# Designing a minibinder for a bacterial nucleotidyltransferase family protein

The target is a nucleotidyltransferase family protein from bacteria.

Target sequence: MSVRIEIPRGAVAEFCRRHHIRRMALFGSVLRDDFTSASDVDVLVEFEPGRTVGFAFVDMQDELSRIFSHPVDMHTFKSVERSRNWLLRREILDSAEALYEQA

Starting binder sequence: SEAERFRRDIAALIAEIEALIAGLAGKTSRDAVLAGWKAEELHEYARELRDSFTGPAQLAEFQRILRAFERQLKRIEERIERDARR

Backbone model:
Amino acid sequence: MSVRIEIPRGAVAEFCRRHHIRRMALFGSVLRDDFTSASDVDVLVEFEPGRTVGFAFVDMQDELSRIFSHPVDMHTFKSVERSRNWLLRREILDSAEALYEQA
Amino acid sequence: SEAERFRRDIAALIAEIEALIAGLAGKTSRDAVLAGWKAEELHEYARELRDSFTGPAQLAEFQRILRAFERQLKRIEERIERDARR
């Protein structure tokens, strides 16, 4: 296991169900040896089809930071997949570590 | 009034996000690109908050959300600053 923080899987699953998140993954330094206490935990989420999040996104990020007990930087798979920076897009998507997926 | 102050504060936040987006334009480092994506999303959400405000009954919740936006913007700026030191 390469994840550098403890993941409370039950709390993550409950968070995802409450906020209508279909899948969540980690990427970035949280998966590598260069992760430090000053590092953000980079997270990708995908919401259920037809869900709009709006300004509630900020509250979700803060809530997730409390669940991980670490600062979280939350992004969507949609925004990464739309990026014209194809090298960064590929790096992020190929290295992402799944935490939650709906059945 | 408190409602007038909130409208000024959210307008100021939106302007600050716009300045951040402009300052990140053309930067290609990983953290700058991620910061730009995040700032563009926050810009949309902040405008939604502004446009959803109808008056004093919403102030307590909307001011809390505004402060949360301010914290997120500060975190973006701090991450960019860390990246610039490398």
């Amino acid at each position: 296991m390469s994840v550098r923080i403890e993941i409370p899987r039950g709390a993550v699953a409950e968070f995802c169900r409450r906020h209508h998140i279909r899948r969540m993954a980690l990427f970035g330094s949280v998966l590598r040896d260069d992760f430090t206490s000053a590092s953000d935990v980079d997270v990708l989420v995908e919401f259920e089809p037809g869900r709009t999040v709006g300004f509630a996104f900020v509250d979700m990020q803060d809530e997730l930071s409390r669940i991980f007990s670490h600062p979280v930087d939350m992004h969507t798979f949609k925004s990464v997949e739309r990026s014209r920076n194809w090298l960064l897009r590929r790096e992020i998507l190929d290295s992402a570590e799944a935490l939650y997926e709906q059945a | 009034s408190e409602a007038e102050r909130f409208r000024r504060d959210i307008a100021a936040l939106i302007a600050e996000i716009e300045a951040l987006i402009a300052g990140l334009a053309g930067k290609t480092s990983r953290d700058a690109v991620l910061a730009g994506w995040k700032a563009e999303e926050l810009h949309e959400y902040a405008r939604e908050l502004r446009d959803s405000f109808t008056g004093p009954a919403q102030l307590a919740e909307f001011q809390r959300i505004l402060r949360a936006f301010e914290r997120q913007l500060k975190r973006i700026e701090e991450r960019i600053e860390r990246d610039a030191r490398r």

All structures and changes in binding described here come from a computational model rather than from measurement.

## Trial 1

Problem: In the binder's third helix, Arg64 forms a salt bridge with target Asp59, and Ile65 rests against target Phe55. What happens with glutamate in place of Arg64 and tyrosine in place of Ile65?

Solution: The pair is computed to be neutral, so the starting design remains the parent sequence, on which the next edit is made. Tyr65 still meets Phe55, but the salt bridge disappears, binder Tyr45 leaves Phe55, and binder Phe69 leaves target Val58. These contacts may be dispensable, although the edits could also offset each other.

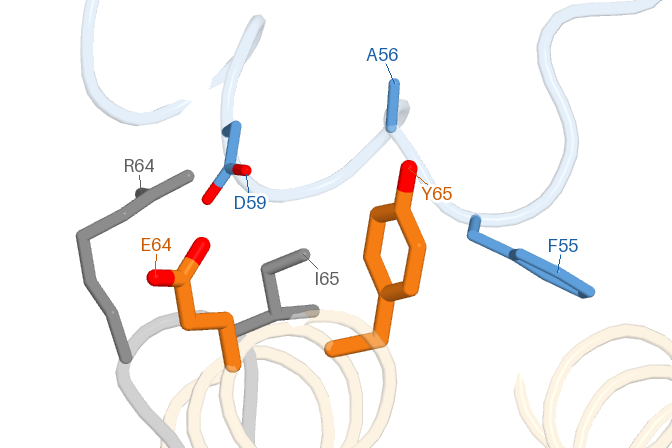
Glutamate in place of Arg64 and tyrosine in place of Ile65, with old side chains gray, new ones orange, and target Phe55, Ala56 and Asp59 blue. The close-ups each come from a single predicted structure, whose polar contacts are dashed; the text goes by what most predictions agree on, which may be fewer bonds.

## Trial 2

Problem: Binder Gln72, midway along the third helix, touches target Val58 and hydrogen bonds to target Gln61 and Asp62. How does arginine in place of Gln72 fare?

Solution: By the model, this design is more likely to bind, and it becomes the parent sequence. Arg72 hydrogen bonds to target His75 and the backbone of target Met74. The binder shifts, bringing its Trp37 against target Phe27, His75 and Ser79, while its Arg30 and Leu34 lose their earlier packing. The longer, positive side chain may suit this acidic region and favor a position that seats the tryptophan better.

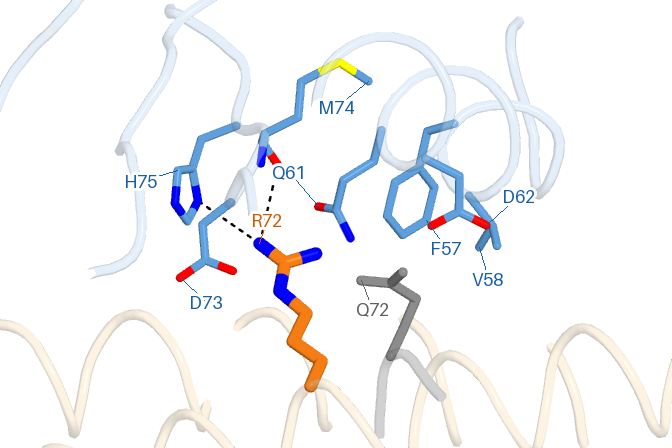
Arginine in place of Gln72, with target residues including Val58, Gln61, Asp62, Met74 and His75.

## Trial 3

Problem: Glu48, in the binder's second helix, lies against target Phe55. What does tyrosine in place of Glu48 do?

Solution: Predicted binding is about the same, and the edit is dropped. Tyr48 contacts Phe55 as the glutamate does, while binder Ala68 loses touch with target Val58. An aromatic partner for Phe55 seems to add little at this position.

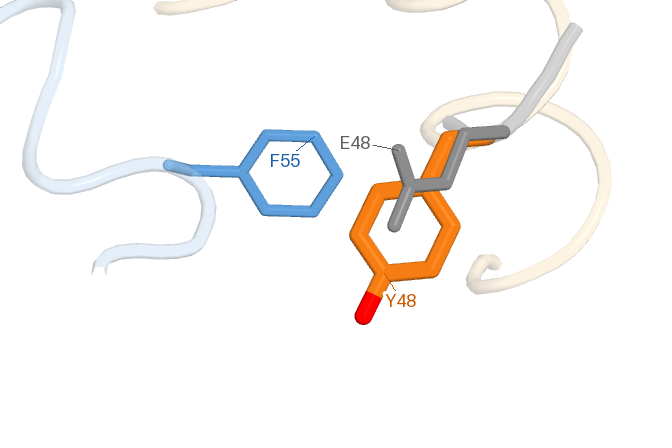
Tyrosine in place of Glu48, beside target Phe55.

## Trial 4

Problem: Near the end of the third helix, binder Arg82 only grazes target Ala38. Does serine in place of Arg82 matter?

Solution: The edit is computed to be neutral, and the parent sequence stands. Ser82 makes no lasting contact with the target, but the arginine probably has little to lose.

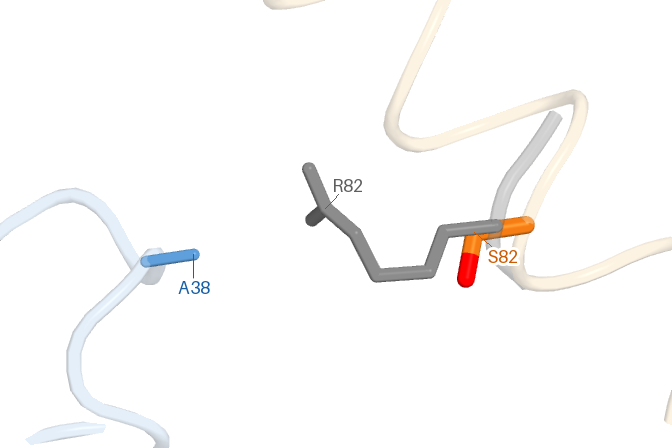
Serine in place of Arg82, with target Ala38.

## Trial 5

Problem: Binder Arg71, also in the third helix, has marginal contact with target Asp62. What follows from asparagine in place of Arg71?

Solution: The model finds the design about as likely to bind, so Arg71 stays. The shorter, uncharged asparagine has no steady partner, which suggests that the loose pairing of opposite charges contributes little.

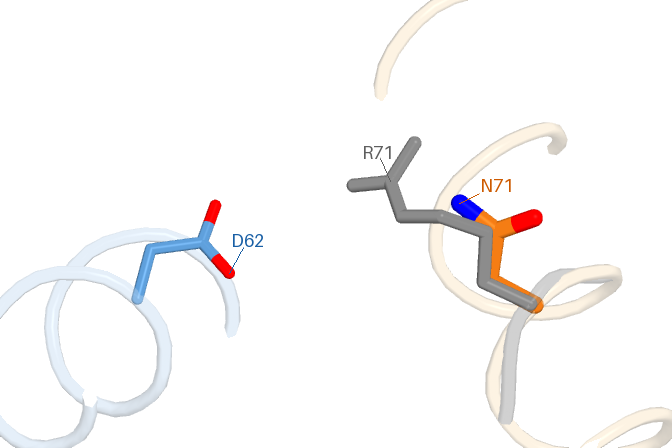
Asparagine in place of Arg71, with target Asp62.

## Trial 6

Problem: Binder Glu48 touches target Phe55, and binder Phe69 reaches from the third helix to target Phe55, Phe57 and Val58. What is the effect of arginine in place of Glu48 together with lysine in place of Phe69?

Solution: Together they are computed to be neutral, and neither is kept. Arg48 lacks a stable contact, and Lys69 only brushes Val58. Binder Tyr45 leaves Phe57 and binder Arg72 loses its bond to target Met74, while binder Phe62 gains contact with Phe55. That may compensate in part, but the contacts do not fully explain the tolerance.

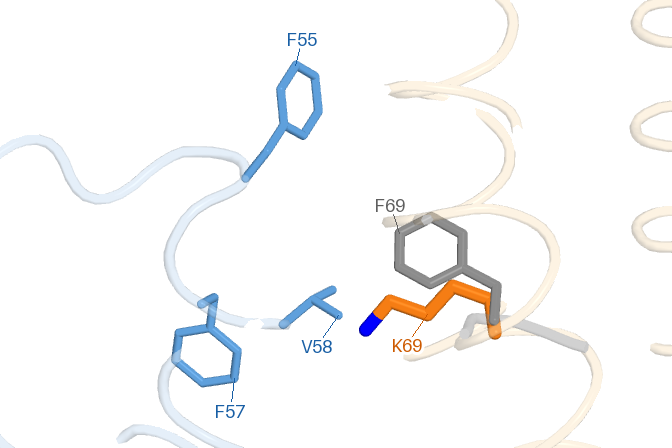
Lysine in place of Phe69, with target Phe55, Phe57 and Val58.

## Trial 7

Problem: Binder Tyr45, in the second helix, leans on target Phe57, while binder Arg71 just reaches target Asp62. How does the design respond to tryptophan in place of Tyr45 and histidine in place of Arg71?

Solution: It is no more or less likely to bind, by the model, and the parent sequence is retained. Trp45 keeps the Phe57 contact, and His71 finds no regular partner. Binder Arg72 gains a hydrogen bond to target Gln61, and binder Arg86 a salt bridge with target Asp34. Added polar contacts need not improve a prediction, perhaps because they replace interactions with water.

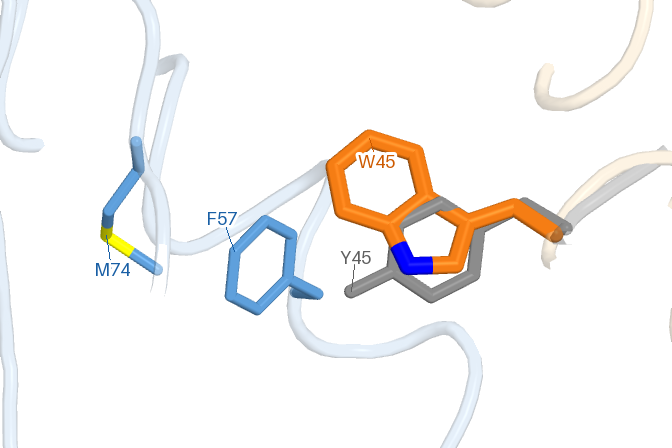
Tryptophan in place of Tyr45, with target Phe57 and Met74.

## Trial 8

Problem: Binder Glu41, in the second helix, sits against target His75 and hydrogen bonds to it and to target Ser79. What comes of asparagine in place of Glu41?

Solution: This edit is computed to be favorable and enters the parent sequence. Asn41 touches His75 and Ser79 only lightly, and binder Arg72 loses its hydrogen bond to His75, so the contacts do not explain the gain. One possibility is that removing a negative charge eases the approach to a surface carrying target Asp42 and Asp73.

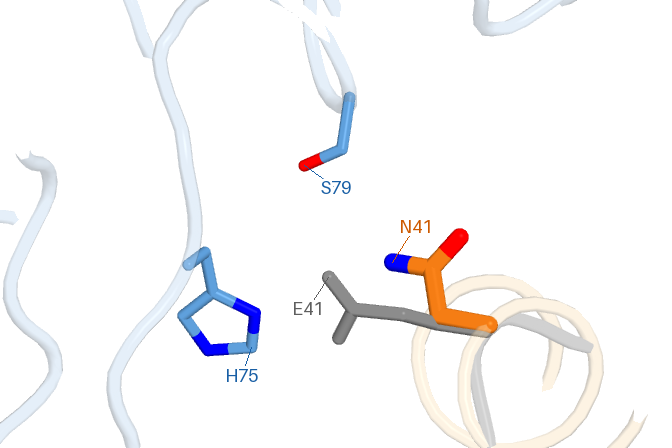
Asparagine in place of Glu41, with target His75 and Ser79.

## Trial 9

Problem: From the second helix, binder Lys38 forms salt bridges with target Asp42 and Asp73 and lies along target His75. What happens with leucine in place of Lys38?

Solution: The design is far less likely to bind, by the model, and Lys38 stays. Leu38 scarcely reaches His75. Other salt bridges appear, from binder Arg75 to Asp73 and from binder Arg79 to both aspartates, without making up the loss. The likely reason is that these carboxylates need a well-placed positive charge, which leucine's hydrocarbon cannot supply.

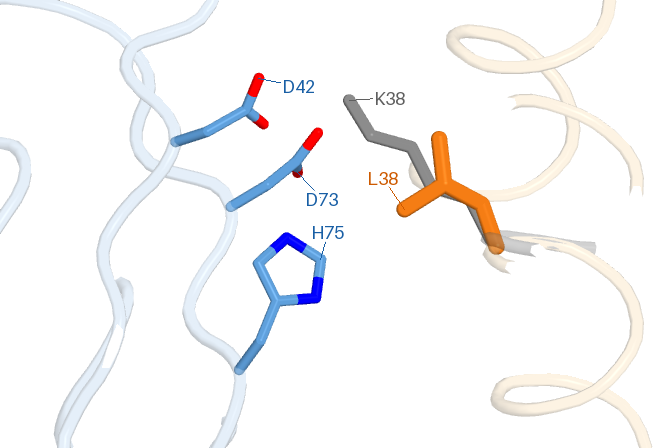
Leucine in place of Lys38, with target Asp42, Asp73 and His75.

## Trial 10

Problem: Binder Glu48 rests on target Phe55. Does shortening it, with alanine in place of Glu48, change the prediction?

Solution: The computed effect is neutral, and the edit is set aside. Even alanine touches Phe55, so neither length nor charge appears important here.

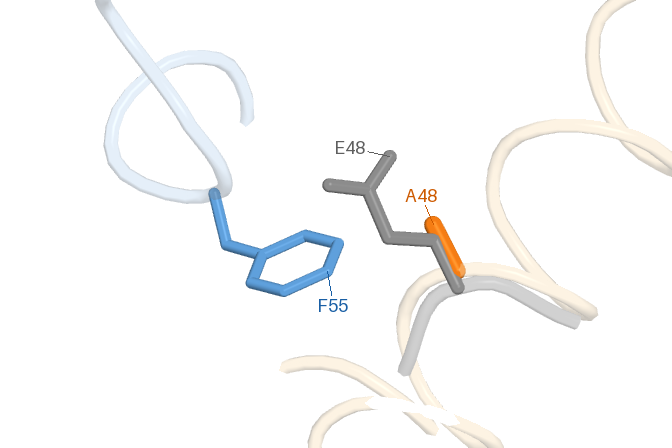
Alanine in place of Glu48, beside target Phe55.

## Trial 11

Problem: Early in the second helix, binder Arg30 packs against target Glu91 and forms a salt bridge with it, but also lies near the positive target Arg32. What does proline in place of Arg30 do?

Solution: The likelihood of binding is essentially unchanged in the model, so the parent sequence keeps Arg30. Pro30 has no persistent target contact. Losing an attraction and a repulsion together may balance out, and helices often tolerate proline near their start.

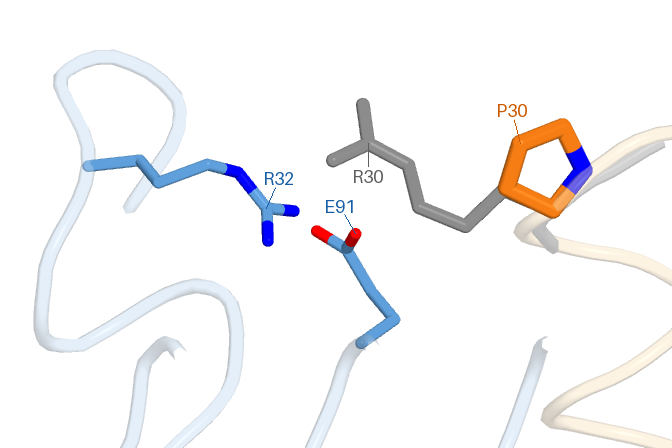
Proline in place of Arg30, with target Arg32 and Glu91.

## Trial 12

Problem: Binder Val33, in the second helix, makes a hydrophobic contact with target Leu88. How does leucine in place of Val33 compare?

Solution: It is computed to be neutral and is not carried forward. Leu33 only skims target Asn85 and Leu88, so the extra bulk apparently gives no closer fit.

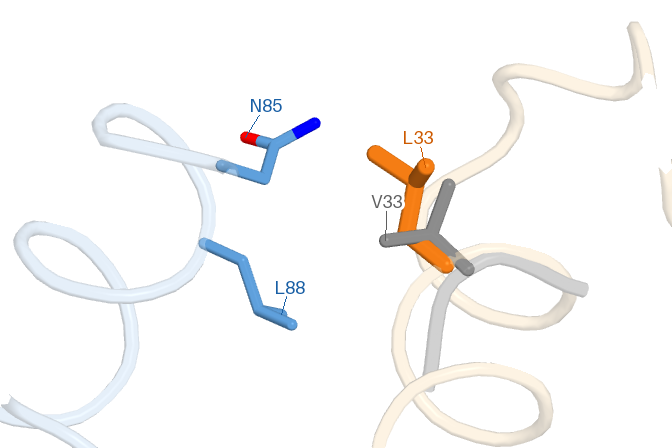
Leucine in place of Val33, with target Asn85 and Leu88.

## Trial 13

Problem: Binder Ala68, in the third helix, touches target Val58. What results from isoleucine in place of Ala68?

Solution: By the model, binding is about equally likely, and Ala68 remains. Ile68 keeps the Val58 contact, while binder Glu61 comes near the similarly charged target Asp59. Any benefit from the larger side chain may be small or canceled by that repulsion.

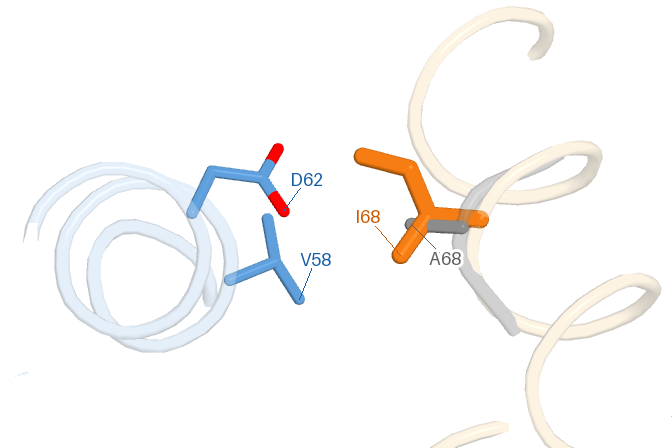
Isoleucine in place of Ala68, with target Val58 and Asp62.

## Trial 14

Problem: Ala25 lies in a binder loop and has no steady contact with the target. What is the effect of glutamate in place of Ala25?

Solution: The result is computed to be neutral, leaving the parent sequence as it is. Glu25 also makes no lasting contact, and its charge is probably too distant to matter.

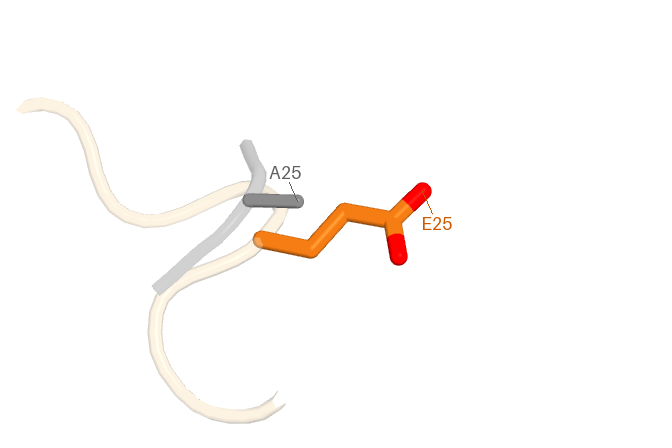
Glutamate in place of Ala25, with no target residue near enough to show.

## Trial 15

Problem: In the third helix, binder Phe62 grazes target Phe55, and binder Ile76 has no consistent target partner. What happens with tyrosine in place of Phe62 and tyrosine in place of Ile76?

Solution: The pair is computed to be favorable, and both edits join the parent sequence. Tyr62 still only grazes Phe55, whereas Tyr76 lies against target Asp73 and hydrogen bonds to it. Binder Leu34 also meets target Leu88, binder Asn41 bonds to target His75, and binder Arg72 bonds to the backbone of target Val72. Tyrosine's reach and hydroxyl plausibly suit the aspartate, but neither edit is tested alone, so the credit belongs to the pair.

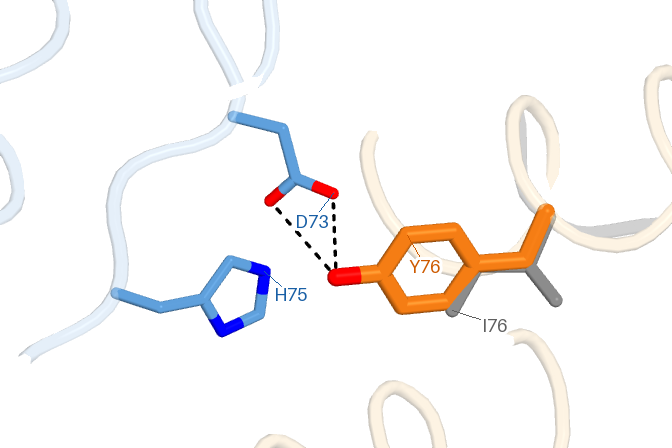
Tyrosine in place of Ile76, with target Asp73 and His75.

## Trial 16

Problem: Binder Arg30 touches target Glu91, and both it and binder Arg79, in the third helix, lie near the like charge of target Arg32. What follows from glutamine in place of Arg30 and glutamine in place of Arg79?

Solution: The model rates binding as about equally likely, and both arginines stay. Gln30 contacts Glu91 and hydrogen bonds to it, Gln79 brushes target Ser39, and binder Arg82 bonds to the backbone of target Ala38. Relief from local repulsion may be offset by weaker attraction to the target's acidic residues.

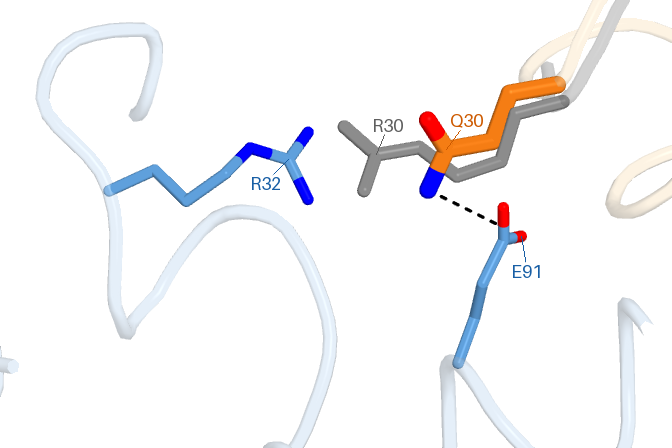
Glutamine in place of Arg30, with target Arg32 and Glu91.

## Trial 17

Problem: Binder Asn41 hydrogen bonds to target His75. How does lysine in place of Asn41 fare?

Solution: The edit is computed to be neutral, and Asn41 is retained. Lys41 makes only slight contact with target Ser79. Binder Trp37 loses its packing with target Phe27 and Ile92 and its bond to the Ser79 backbone. Since lysine matches asparagine, which outperforms glutamate, avoiding negative charge here may matter more than any particular hydrogen bond.

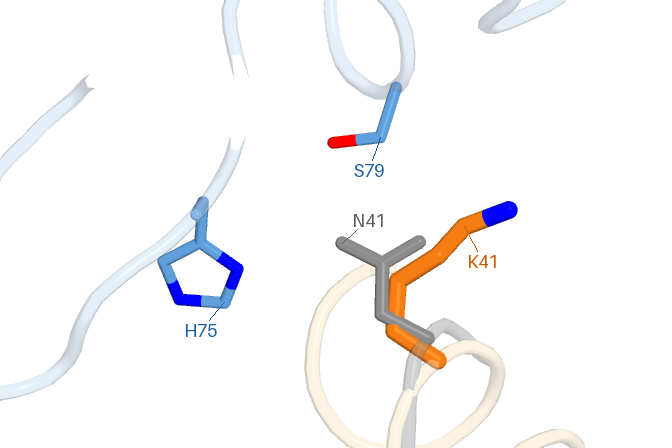
Lysine in place of Asn41, with target His75 and Ser79.

## What this target wants from a binder

The best design overall is: SEAERFRRDIAALIAEIEALIAGLAGKTSRDAVLAGWKAENLHEYARELRDSFTGPAQLAEYQRILRAFERRLKRYEERIERDARR

It carries asparagine in place of Glu41, tyrosine in place of Phe62, arginine in place of Gln72 and tyrosine in place of Ile76. By the model, it is far more likely to bind than the starting design, and its interface is predicted with confidence.

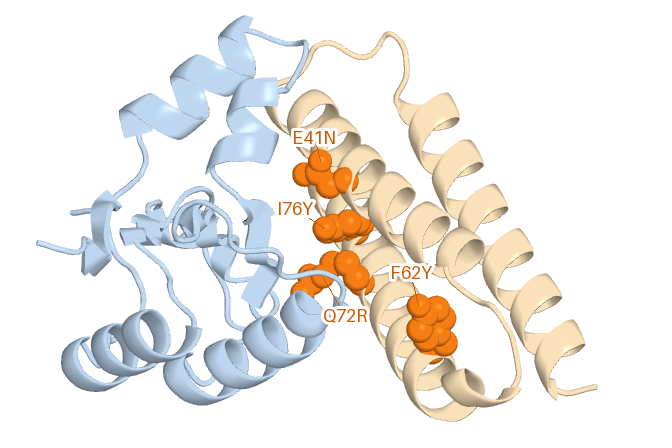
The final complex, with the target pale blue, the binder pale orange, and side chains that differ from the start as orange spheres.

The predictions favor positive charges and hydrogen bond donors facing target Asp40, Asp42 and Asp73. Binder Lys38 has the clearest support, bridging Asp42 and Asp73. Binder Arg72 ends up pairing with Asp40 and Asp73, and binder Arg75 with Asp40. Tyrosine at binder position 76 adds a hydrogen bond to Asp73 and is favored in combination with tyrosine at 62.

Hydrophobic contacts flank this acidic center. Binder Trp37 nestles among target Phe27, His75, Val80, Leu88 and Ile92, suggesting a role for a large aromatic side chain, although no trial replaces it. Binder Val33 and Leu34 also cover Leu88. At the other patch, binder Tyr45 meets target Phe57, while binder Leu49, Ile65 and Phe69 gather around target Phe55. This patch tolerates varied edits, and larger side chains bring no predicted gain.

Above all, the predictions argue against trading the charge at binder position 38 for a hydrophobic side chain such as leucine. They also disfavor glutamate at binder position 41, where asparagine or lysine serves. The edits tried at binder positions 25, 30, 48, 71 and 82 leave predicted binding about where it is.